Editing a helical minibinder against a Planctomycetota (2Fe-2S)-binding protein

A tyrosine on a loop was the only aromatic residue at this site on the target, a (2Fe-2S)-binding protein from a Planctomycetota bacterium. Leucine, cysteine and methionine followed it along the loop, and nearby lay a short helix with two leucines and a patch of charged residues.

Target sequence: MADTGPTLRFRDVCIPQKAGEDVLSQLLLAGAPIQYLCMGGTCGTCRVRVLRGQEHLNEVAPGERHWFPDTTGEVRLACQAICKGTGDVVVEQSLKPTRQSKAV

Starting binder, 89 residues: SPNKKLAKMYKEIIKEIIKNMKEMAKEKGFSLDELEKEMEEPLKKVMKKIDKVENAPDGDDDDAMEEAKEALRDFLKTAKKVWRKIMAQ

Predicted complex (target, then binder):
């Protein structure tokens, strides 16, 4: 029926999850307006806040701790956060990128 | 149609990813020829599947759209692998 599996939500976009796939790839496949630069977790541009379902994502990777030393999973890199398919995940992204402050 | 709109968005996503990879390759000193070689097959395949969506009748484009989605998934997986190679440079 309509809700036979868990969903991934970003703003107005809500899609059925694909277990084992990262949040960034799934949102790109849906045409969502998520900000990203890299595909490999070496920049902070795909930073998202996990509003719901952080237990349904994989463990925080060591590379993510470079950007978020103190995270318990509430802030992730969308390209590194993989849906386990075990429950709904809701993420959001700041509209104001923080990376521009380093140009000076 | 909704599928044709999504197919256009896929083309823009693909262009942006290739652009970002080329810019990072230049910054890291990774060969642009190697980048082009690594991405050649997945790019050709996904663009072919997207063209099939655009050429299909609106009432009969769902199968083509599913093929395009799968091809884009494969493209994204390859792009992630190549990105890691670039960053290891």
């Amino acid at each position: 029926m309509a809700d036979t599996g868990p969903t991934l939500r970003f703003r107005d976009v809500c899609i059925p999850q694909k277990a084992g796939e990262d949040v960034l790839s799934q949102l790109l496949l849906a045409g969502a307006p998520i900000q990203y630069l890299c595909m490999g977790g070496t920049c902070g541009t795909c930073r998202v806040r996990v509003l719901r379902g952080q237990e349904h994502l994989n463990e925080v990777a060591p590379g993510e701790r470079h950007w978020f030393p103190d995270t318990t999973g509430e802030v992730r890199l969308a390209c590194q956060a993989i849906c386990k398919g075990t429950g709904d995940v809701v993420v959001e992204q700041s509209l104001k990128p923080t990376r521009q402050s380093k140009a000076v | 149609s909704p599928n044709k709109k999504l197919a256009k968005m896929y083309k823009e996503i693909i262009k942006e990813i290739i652009k970002n990879m080329k810019e990072m390759a230049k910054e890291k000193g990774f060969s642009l020829d190697e980048l082009e070689k690594e991405m050649e097959e997945p790019l050709k395949k996904v663009m072919k599947k997207i063209d099939k969506v655009e050429n299909a009748p609106d009432g009969d484009d769902d199968d083509a759209m599913e093929e395009a989605k799968e091809a884009l998934r494969d493209f994204l997986k390859t792009a992630k692998k190549v990105w890691r190679k670039i960053m290891a440079q």

All structures and binding changes here were predicted by a computational model, and none was measured. The binder met the target with helices 1 and 3, and each round's edits were made to the best design so far.

Round 1. With Ile17Met and Arg73Val, the binder's affinity was predicted to fall. On helix 1, Met17 kept isoleucine's contacts with target Tyr36 and Met39. On helix 3, Arg73 had lain against target Lys18, Glu21 and Leu29, forming a salt bridge with Glu21, whereas valine reached only Leu29. Binder Asn20 and Lys80 also lost hydrogen bonds, so the cost may have been largely polar.

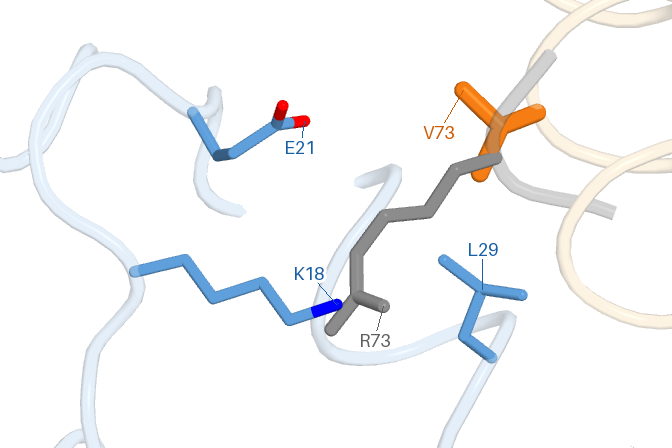
Arg73Val near target Lys18, Glu21 and Leu29, with the old side chain gray, the new one orange and target residues blue. Only one of the repeated predictions is pictured each time, with dashes for its possible hydrogen bonds; the discussion ignores those that don't recur across predictions.

Round 2. In the modelled complex, the variant with Asn20Ile and Lys80Ser was affinity-reducing. Asn20 on helix 1 had hydrogen-bonded to the backbone of target Leu37. Lys80 on helix 3 had used its charged tip for a salt bridge to target Asp22 and a hydrogen bond to Ser25, while also resting against Met39. Neither replacement held a lasting contact, and serine was probably too short to span that gap.

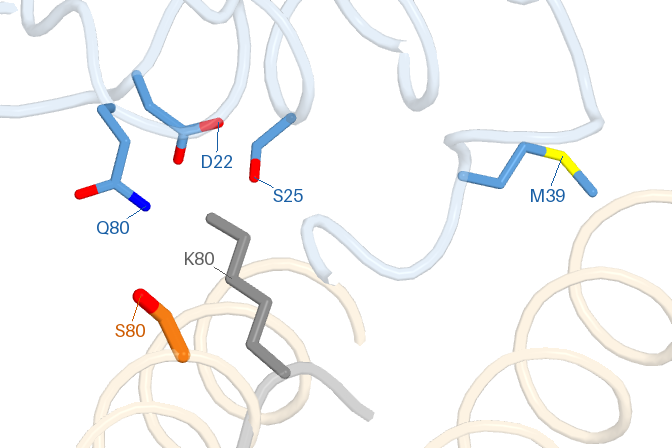
Binder Lys80Ser beside target Asp22, Ser25 and Met39.

Round 3. The predicted effect of Tyr10Phe, Ile17Tyr, Trp83Ser and Met87His, judged against the best design so far, was a reduction in binding. Phe10 still met target Leu29 but lacked the hydroxyl to bond to its backbone, and Tyr17 kept isoleucine's partners. Late in helix 3, Ser83 gave up tryptophan's packing against target Cys38 and Gly40 and its hydrogen bond to Thr42. His87 made its own bond to Thr42, apparently without making up the difference.

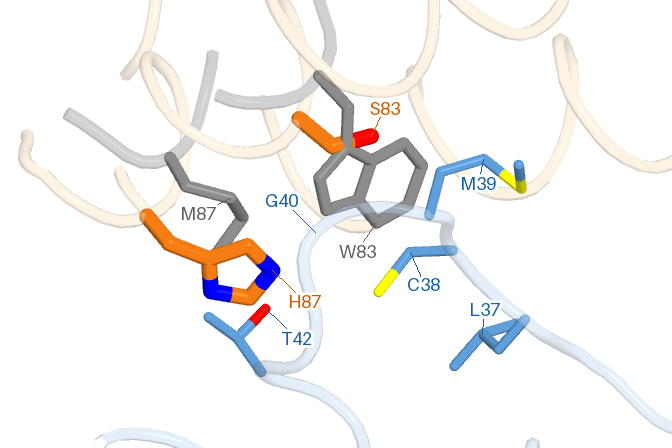
Trp83Ser and Met87His near target Cys38, Met39, Gly40 and Thr42.

Round 4. Arg73Lys with Met87Leu was likely a setback. Lysine preserved the positive charge, yet lost the salt bridge to target Glu21 while staying near the similarly charged Lys18. Leu87 only grazed target Thr42, where methionine had packed. Arginine's reach and broad guanidinium group may have mattered beyond charge alone, though the two edits were not separated.

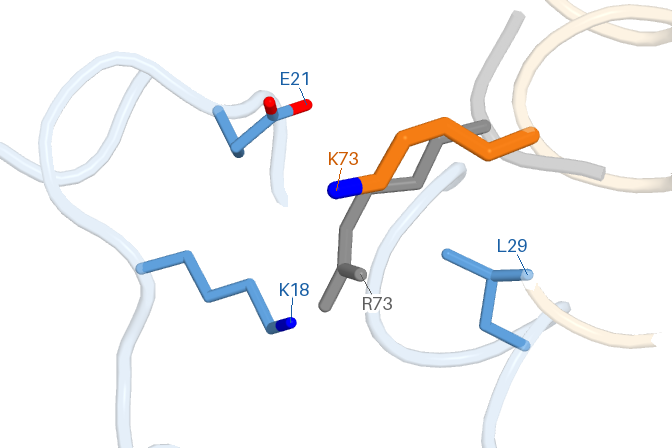
Arg73Lys with target Lys18, Glu21 and Leu29.

Round 5. With Arg73Val and Lys80Ile in the binder, affinity was expected to fall sharply. The model could not place this variant reliably, so its contacts were unknown. Both residues that had formed salt bridges, to target Glu21 and Asp22, became branched hydrophobics, which plausibly left the acidic patch without a partner.

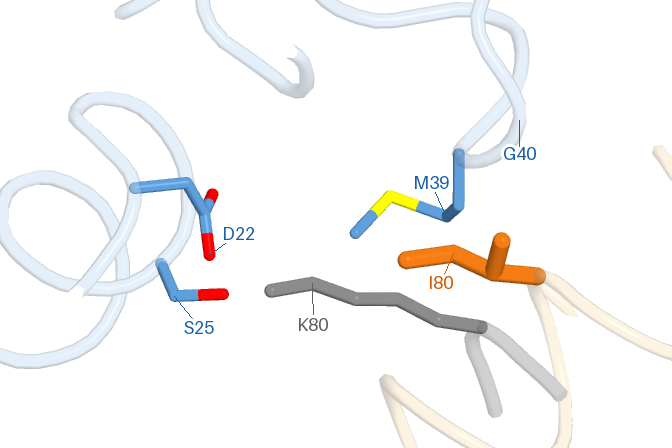
Lys80Ile shown with target Asp22, Ser25 and Met39.

Round 6. For the bound design, Arg73His with Met87Thr was computed to be an affinity-reducing change. His73 still touched target Glu21 and Leu29, but a hydrogen bond replaced the salt bridge, probably a weaker link for a mostly neutral side chain. Thr87 let go of target Thr42. Binder Met24 gained contacts with target Leu37 and Cys38, while binder Trp83 lost its contact with Cys38.

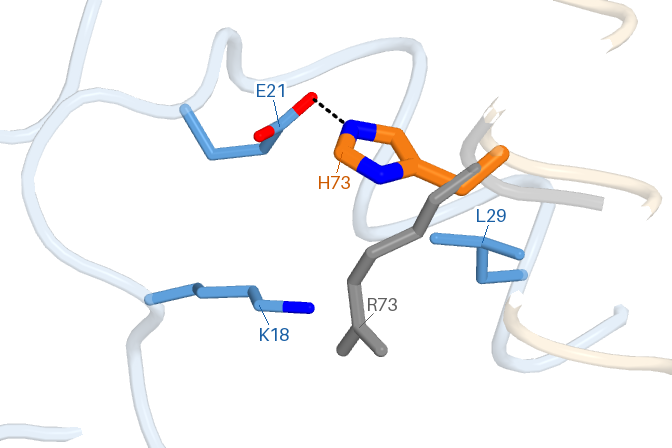
Arg73His beside target Lys18, Glu21 and Leu29.

Round 7. The effect of Leu6Ala, Tyr10Leu, Arg73Glu and Leu76Tyr on predicted binding was a large reduction. No dependable bound arrangement emerged. Glutamate at 73 would have faced the like charge of target Glu21, and tyrosine might have crowded target Ser25, where Leu76 had fitted. Leu10 also lacked tyrosine's hydrogen-bonding group, so several causes were possible.

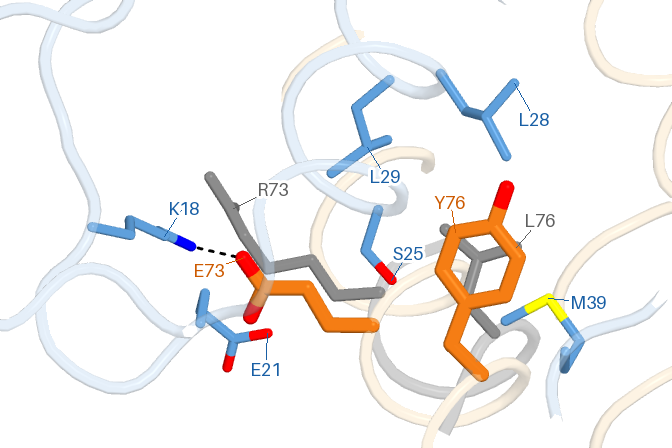
Leu76Tyr and Arg73Glu with target Lys18, Glu21, Ser25 and Leu29.

Round 8. Ala79Glu with Lys80Tyr was likely a major setback. The binder's position became uncertain. Ala79 on helix 3 had made no regular target contact, but together the edits removed the positive partner of target Asp22 and added an acid next door, presumably a poor match for an acidic surface.

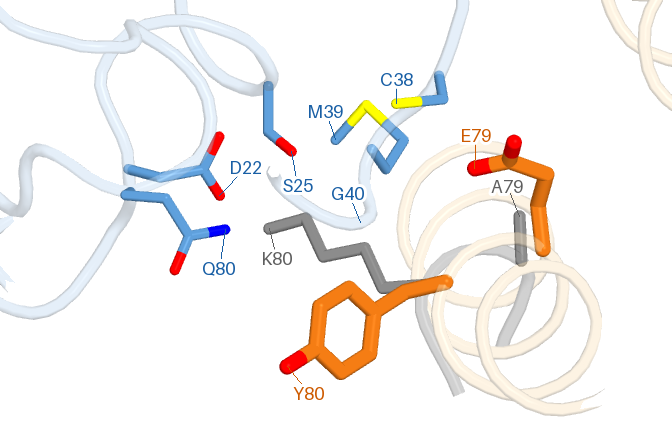
Lys80Tyr and Ala79Glu near target Asp22, Ser25 and Met39.

Round 9. When the binder carried Leu6Gln, Lys22Arg, Glu38Met and Leu72Phe, its predicted affinity fell. Gln6 turned a glancing contact into a hydrogen bond with the backbone of target Leu29, and Phe72 rested on Leu29 as leucine had. Binder positions 22 and 38, on helices 1 and 2, stayed out of the interface. These contacts did not explain the decline.

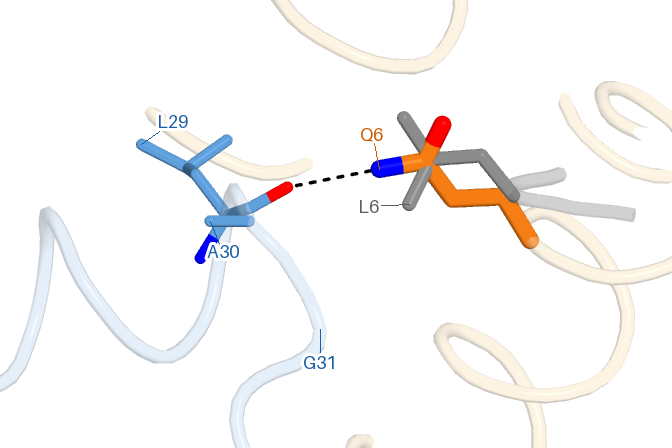
Leu6Gln beside target Leu29, Ala30 and Gly31.

Round 10. In the modelled complex, the Tyr10Ser and Glu16Leu variant was strongly affinity-reducing. It had no trustworthy placement. Glu16 on helix 1 had only brushed target Tyr36, whereas Tyr10 had both packed against Leu29 and bonded to its backbone. Shrinking that ring to serine seemed the likelier cause, although neither edit was tested alone.

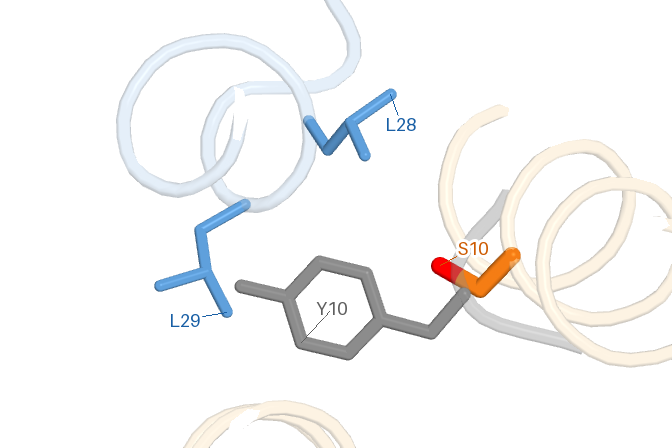
Tyr10Ser with target Leu28 and Leu29.

Round 11. The computed effect of Tyr10Ala and Trp83Met, against the best design so far, was a large reduction in binding. Ala10 lost both interactions with target Leu29. Met83 retained target Cys38 but not Gly40 or Thr42, and binder Asn20 lost its backbone hydrogen bond. Trimming aromatic residues at both ends of the interface may have removed too much contact at once.

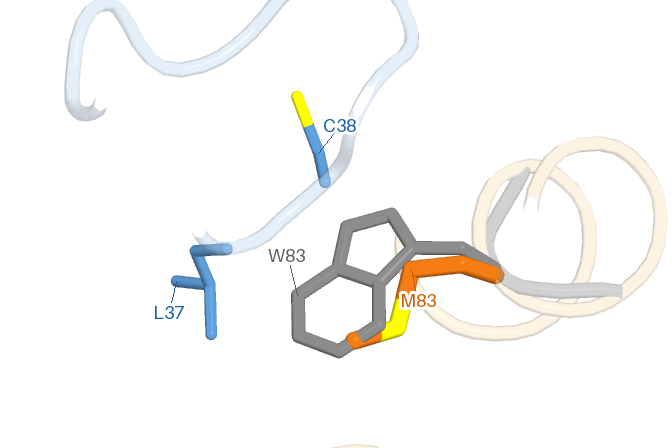
Trp83Met near target Leu37 and Cys38, with the old binder superimposed on the new pose.

Round 12. The combination of Leu6Phe, Glu16Ala, Lys80Gln and Trp83Pro was likely a setback. Neutral Gln80 stayed against target Met39 but lost the links to Asp22 and Ser25. Pro83 made no stable contact and may have strained helix 3, while Ala16 remained marginal. New contacts from binder Phe6 to target Ala30, and from binder Arg84 to the backbone of target Gly40, apparently did not compensate.

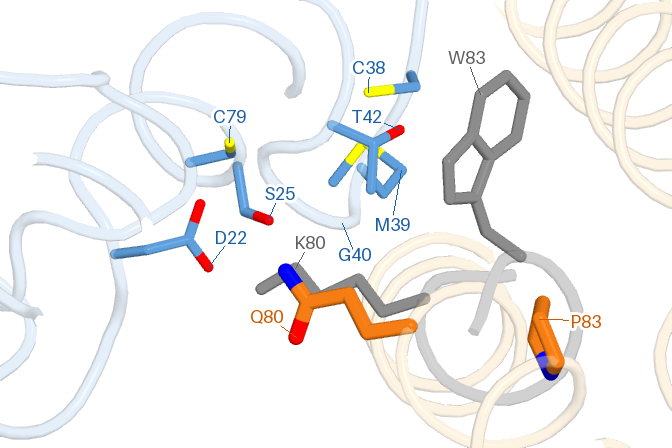
Lys80Gln and Trp83Pro with target Asp22, Ser25, Cys38, Met39 and Thr42.

Round 13. With Glu16Arg and Leu72Pro, affinity was predicted to drop. Arg16 hardly engaged target Tyr36, and Pro72 kept little of leucine's contact with Leu29. The binder shifted: its Tyr10 lost the backbone hydrogen bond, its Asn20 switched from target Leu37 to Tyr36, and its Met21 and Met24 met the target loop. Proline lacks the amide hydrogen that helices rely on, so distortion of helix 3 was a plausible cause.

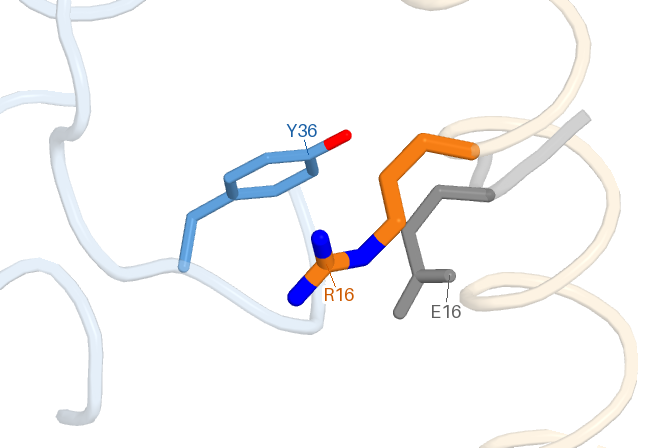
Glu16Arg beside target Tyr36.

Round 14. For the complex, Arg73Phe with Leu76Lys was predicted to reduce affinity greatly. The model settled on no reliable binding geometry. Phenylalanine could not have replaced the salt bridge to target Glu21, and lysine put a charge where leucine had fitted against the target helix at Ser25, possibly a costly place to bury one.

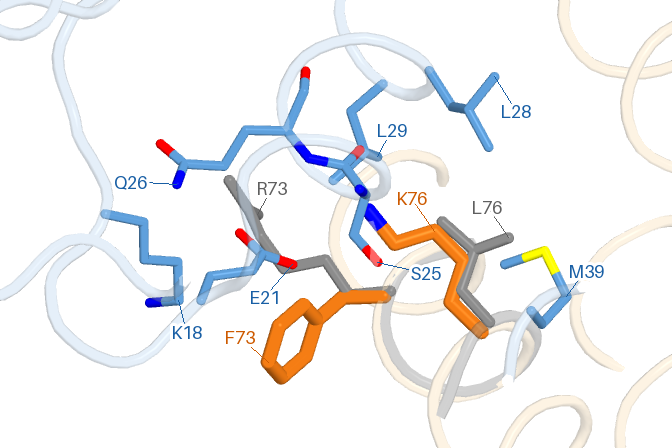
Leu76Lys and Arg73Phe, overlaid on the earlier design's pose, near target Glu21, Ser25, Leu28 and Leu29.

Round 15. The modelled effect of Tyr10Leu and Arg73Ile on binding was a reduction. Both new side chains lay against target Leu29, but the hydrogen bond to its backbone and the salt bridge to Glu21 were gone. Hydrophobic contact seemed an incomplete substitute, even with a new hydrogen bond from binder Glu16 to target Tyr36. The starting binder remained the best design so far.

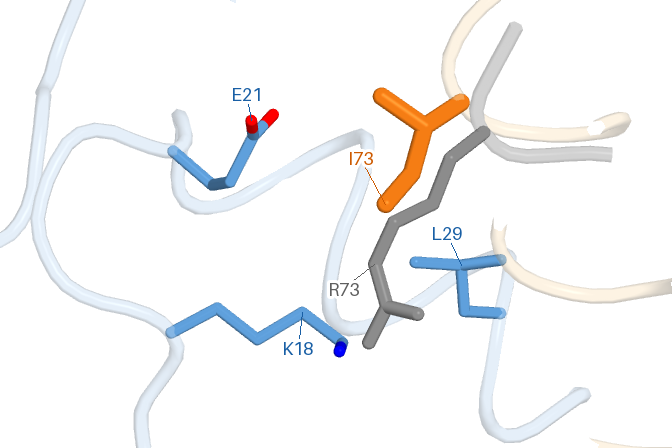
Arg73Ile with target Lys18, Glu21 and Leu29.

Round 16. Glu16Lys with Asp62Ser was likely an improvement. Where glutamate had only skimmed target Tyr36, Lys16 packed against it and hydrogen-bonded to its backbone. Lysine suits that job, with a hydrocarbon stem for packing and an amine that can donate to a carbonyl. Position 62 on helix 3 had no lasting target contact before or after, so the contacts pointed to Lys16 without isolating its effect. Both edits were carried forward.

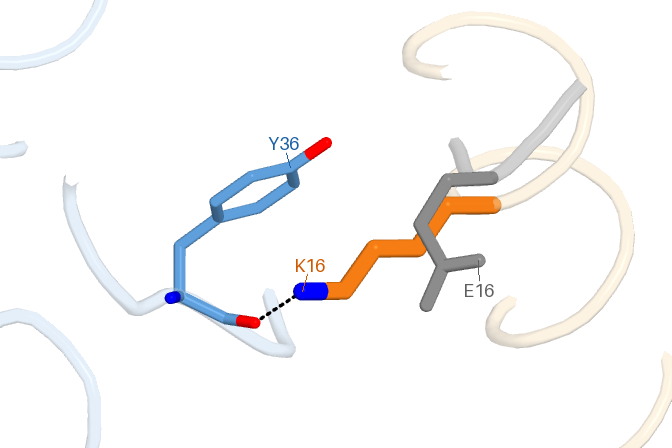
Glu16Lys beside target Tyr36.

Round 17. With Asn3Asp, Met9Thr, Ile13Thr and Trp83Met added, the binder's affinity was predicted to rise. Asp3 stayed off the target, Thr9 kept the contact with target Gly31, and Thr13 only grazed Leu28 and Tyr36, where isoleucine had packed against Leu28. Met83 held target Cys38 but lost the hydrogen bond to Thr42, and binder Lys16 and Asn20 lost their bonds to the target backbone. The contacts therefore did not explain the gain. All four edits were kept.

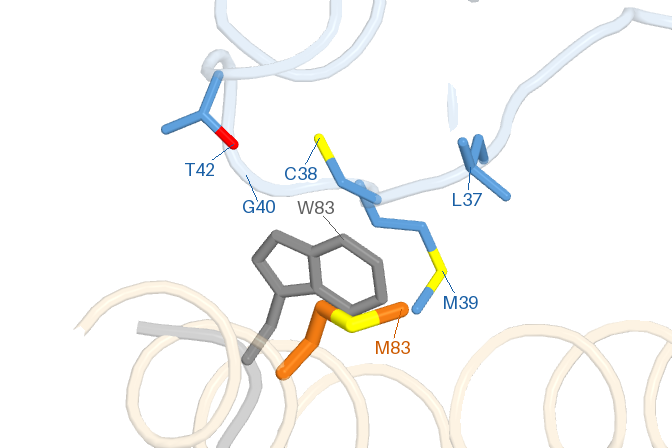
Trp83Met near target Leu37, Cys38, Met39, Gly40 and Thr42.

The best design overall combined Asn3Asp, Met9Thr, Ile13Thr, Glu16Lys, Asp62Ser and Trp83Met. It was predicted to bind better than the start, and its interface was modelled with confidence.

Final sequence: SPDKKLAKTYKETIKKIIKNMKEMAKEKGFSLDELEKEMEEPLKKVMKKIDKVENAPDGDDSDAMEEAKEALRDFLKTAKKVMRKIMAQ

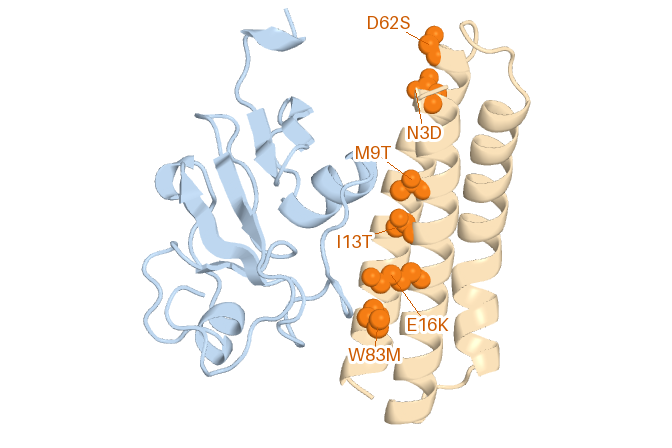
The whole final complex, with the target pale blue, the binder pale orange and side chains that differ from the start as orange spheres.

The predictions favored long, positive side chains facing the target's acidic pair: binder Arg73 for Glu21, and binder Lys80 for Asp22 and nearby Ser25. Against the target helix they favored binder Tyr10, offering both a ring and a hydroxyl to Leu29, along with leucines at 72 and 76. Every variant that changed one of these five positions fared worse, though always with more than one edit.

Along the target loop, the favored design used hydrocarbon packing from binder Lys16 and Ile17 around Tyr36, with binder Asn20 against Leu37 and binder Met83 against Cys38. Hydrogen bonds to this loop appeared dispensable, and threonines were tolerated at binder positions 9 and 13. Because Trp83Met appeared in both a large loss and a gain, Tyr10Ala was the likelier problem in round 11. The predictions argued most against shrinking Tyr10 to a small residue, removing both salt bridges, or placing acids opposite the acidic patch. They also disfavored variants with a bulky or charged residue at 76, or a proline in helix 3.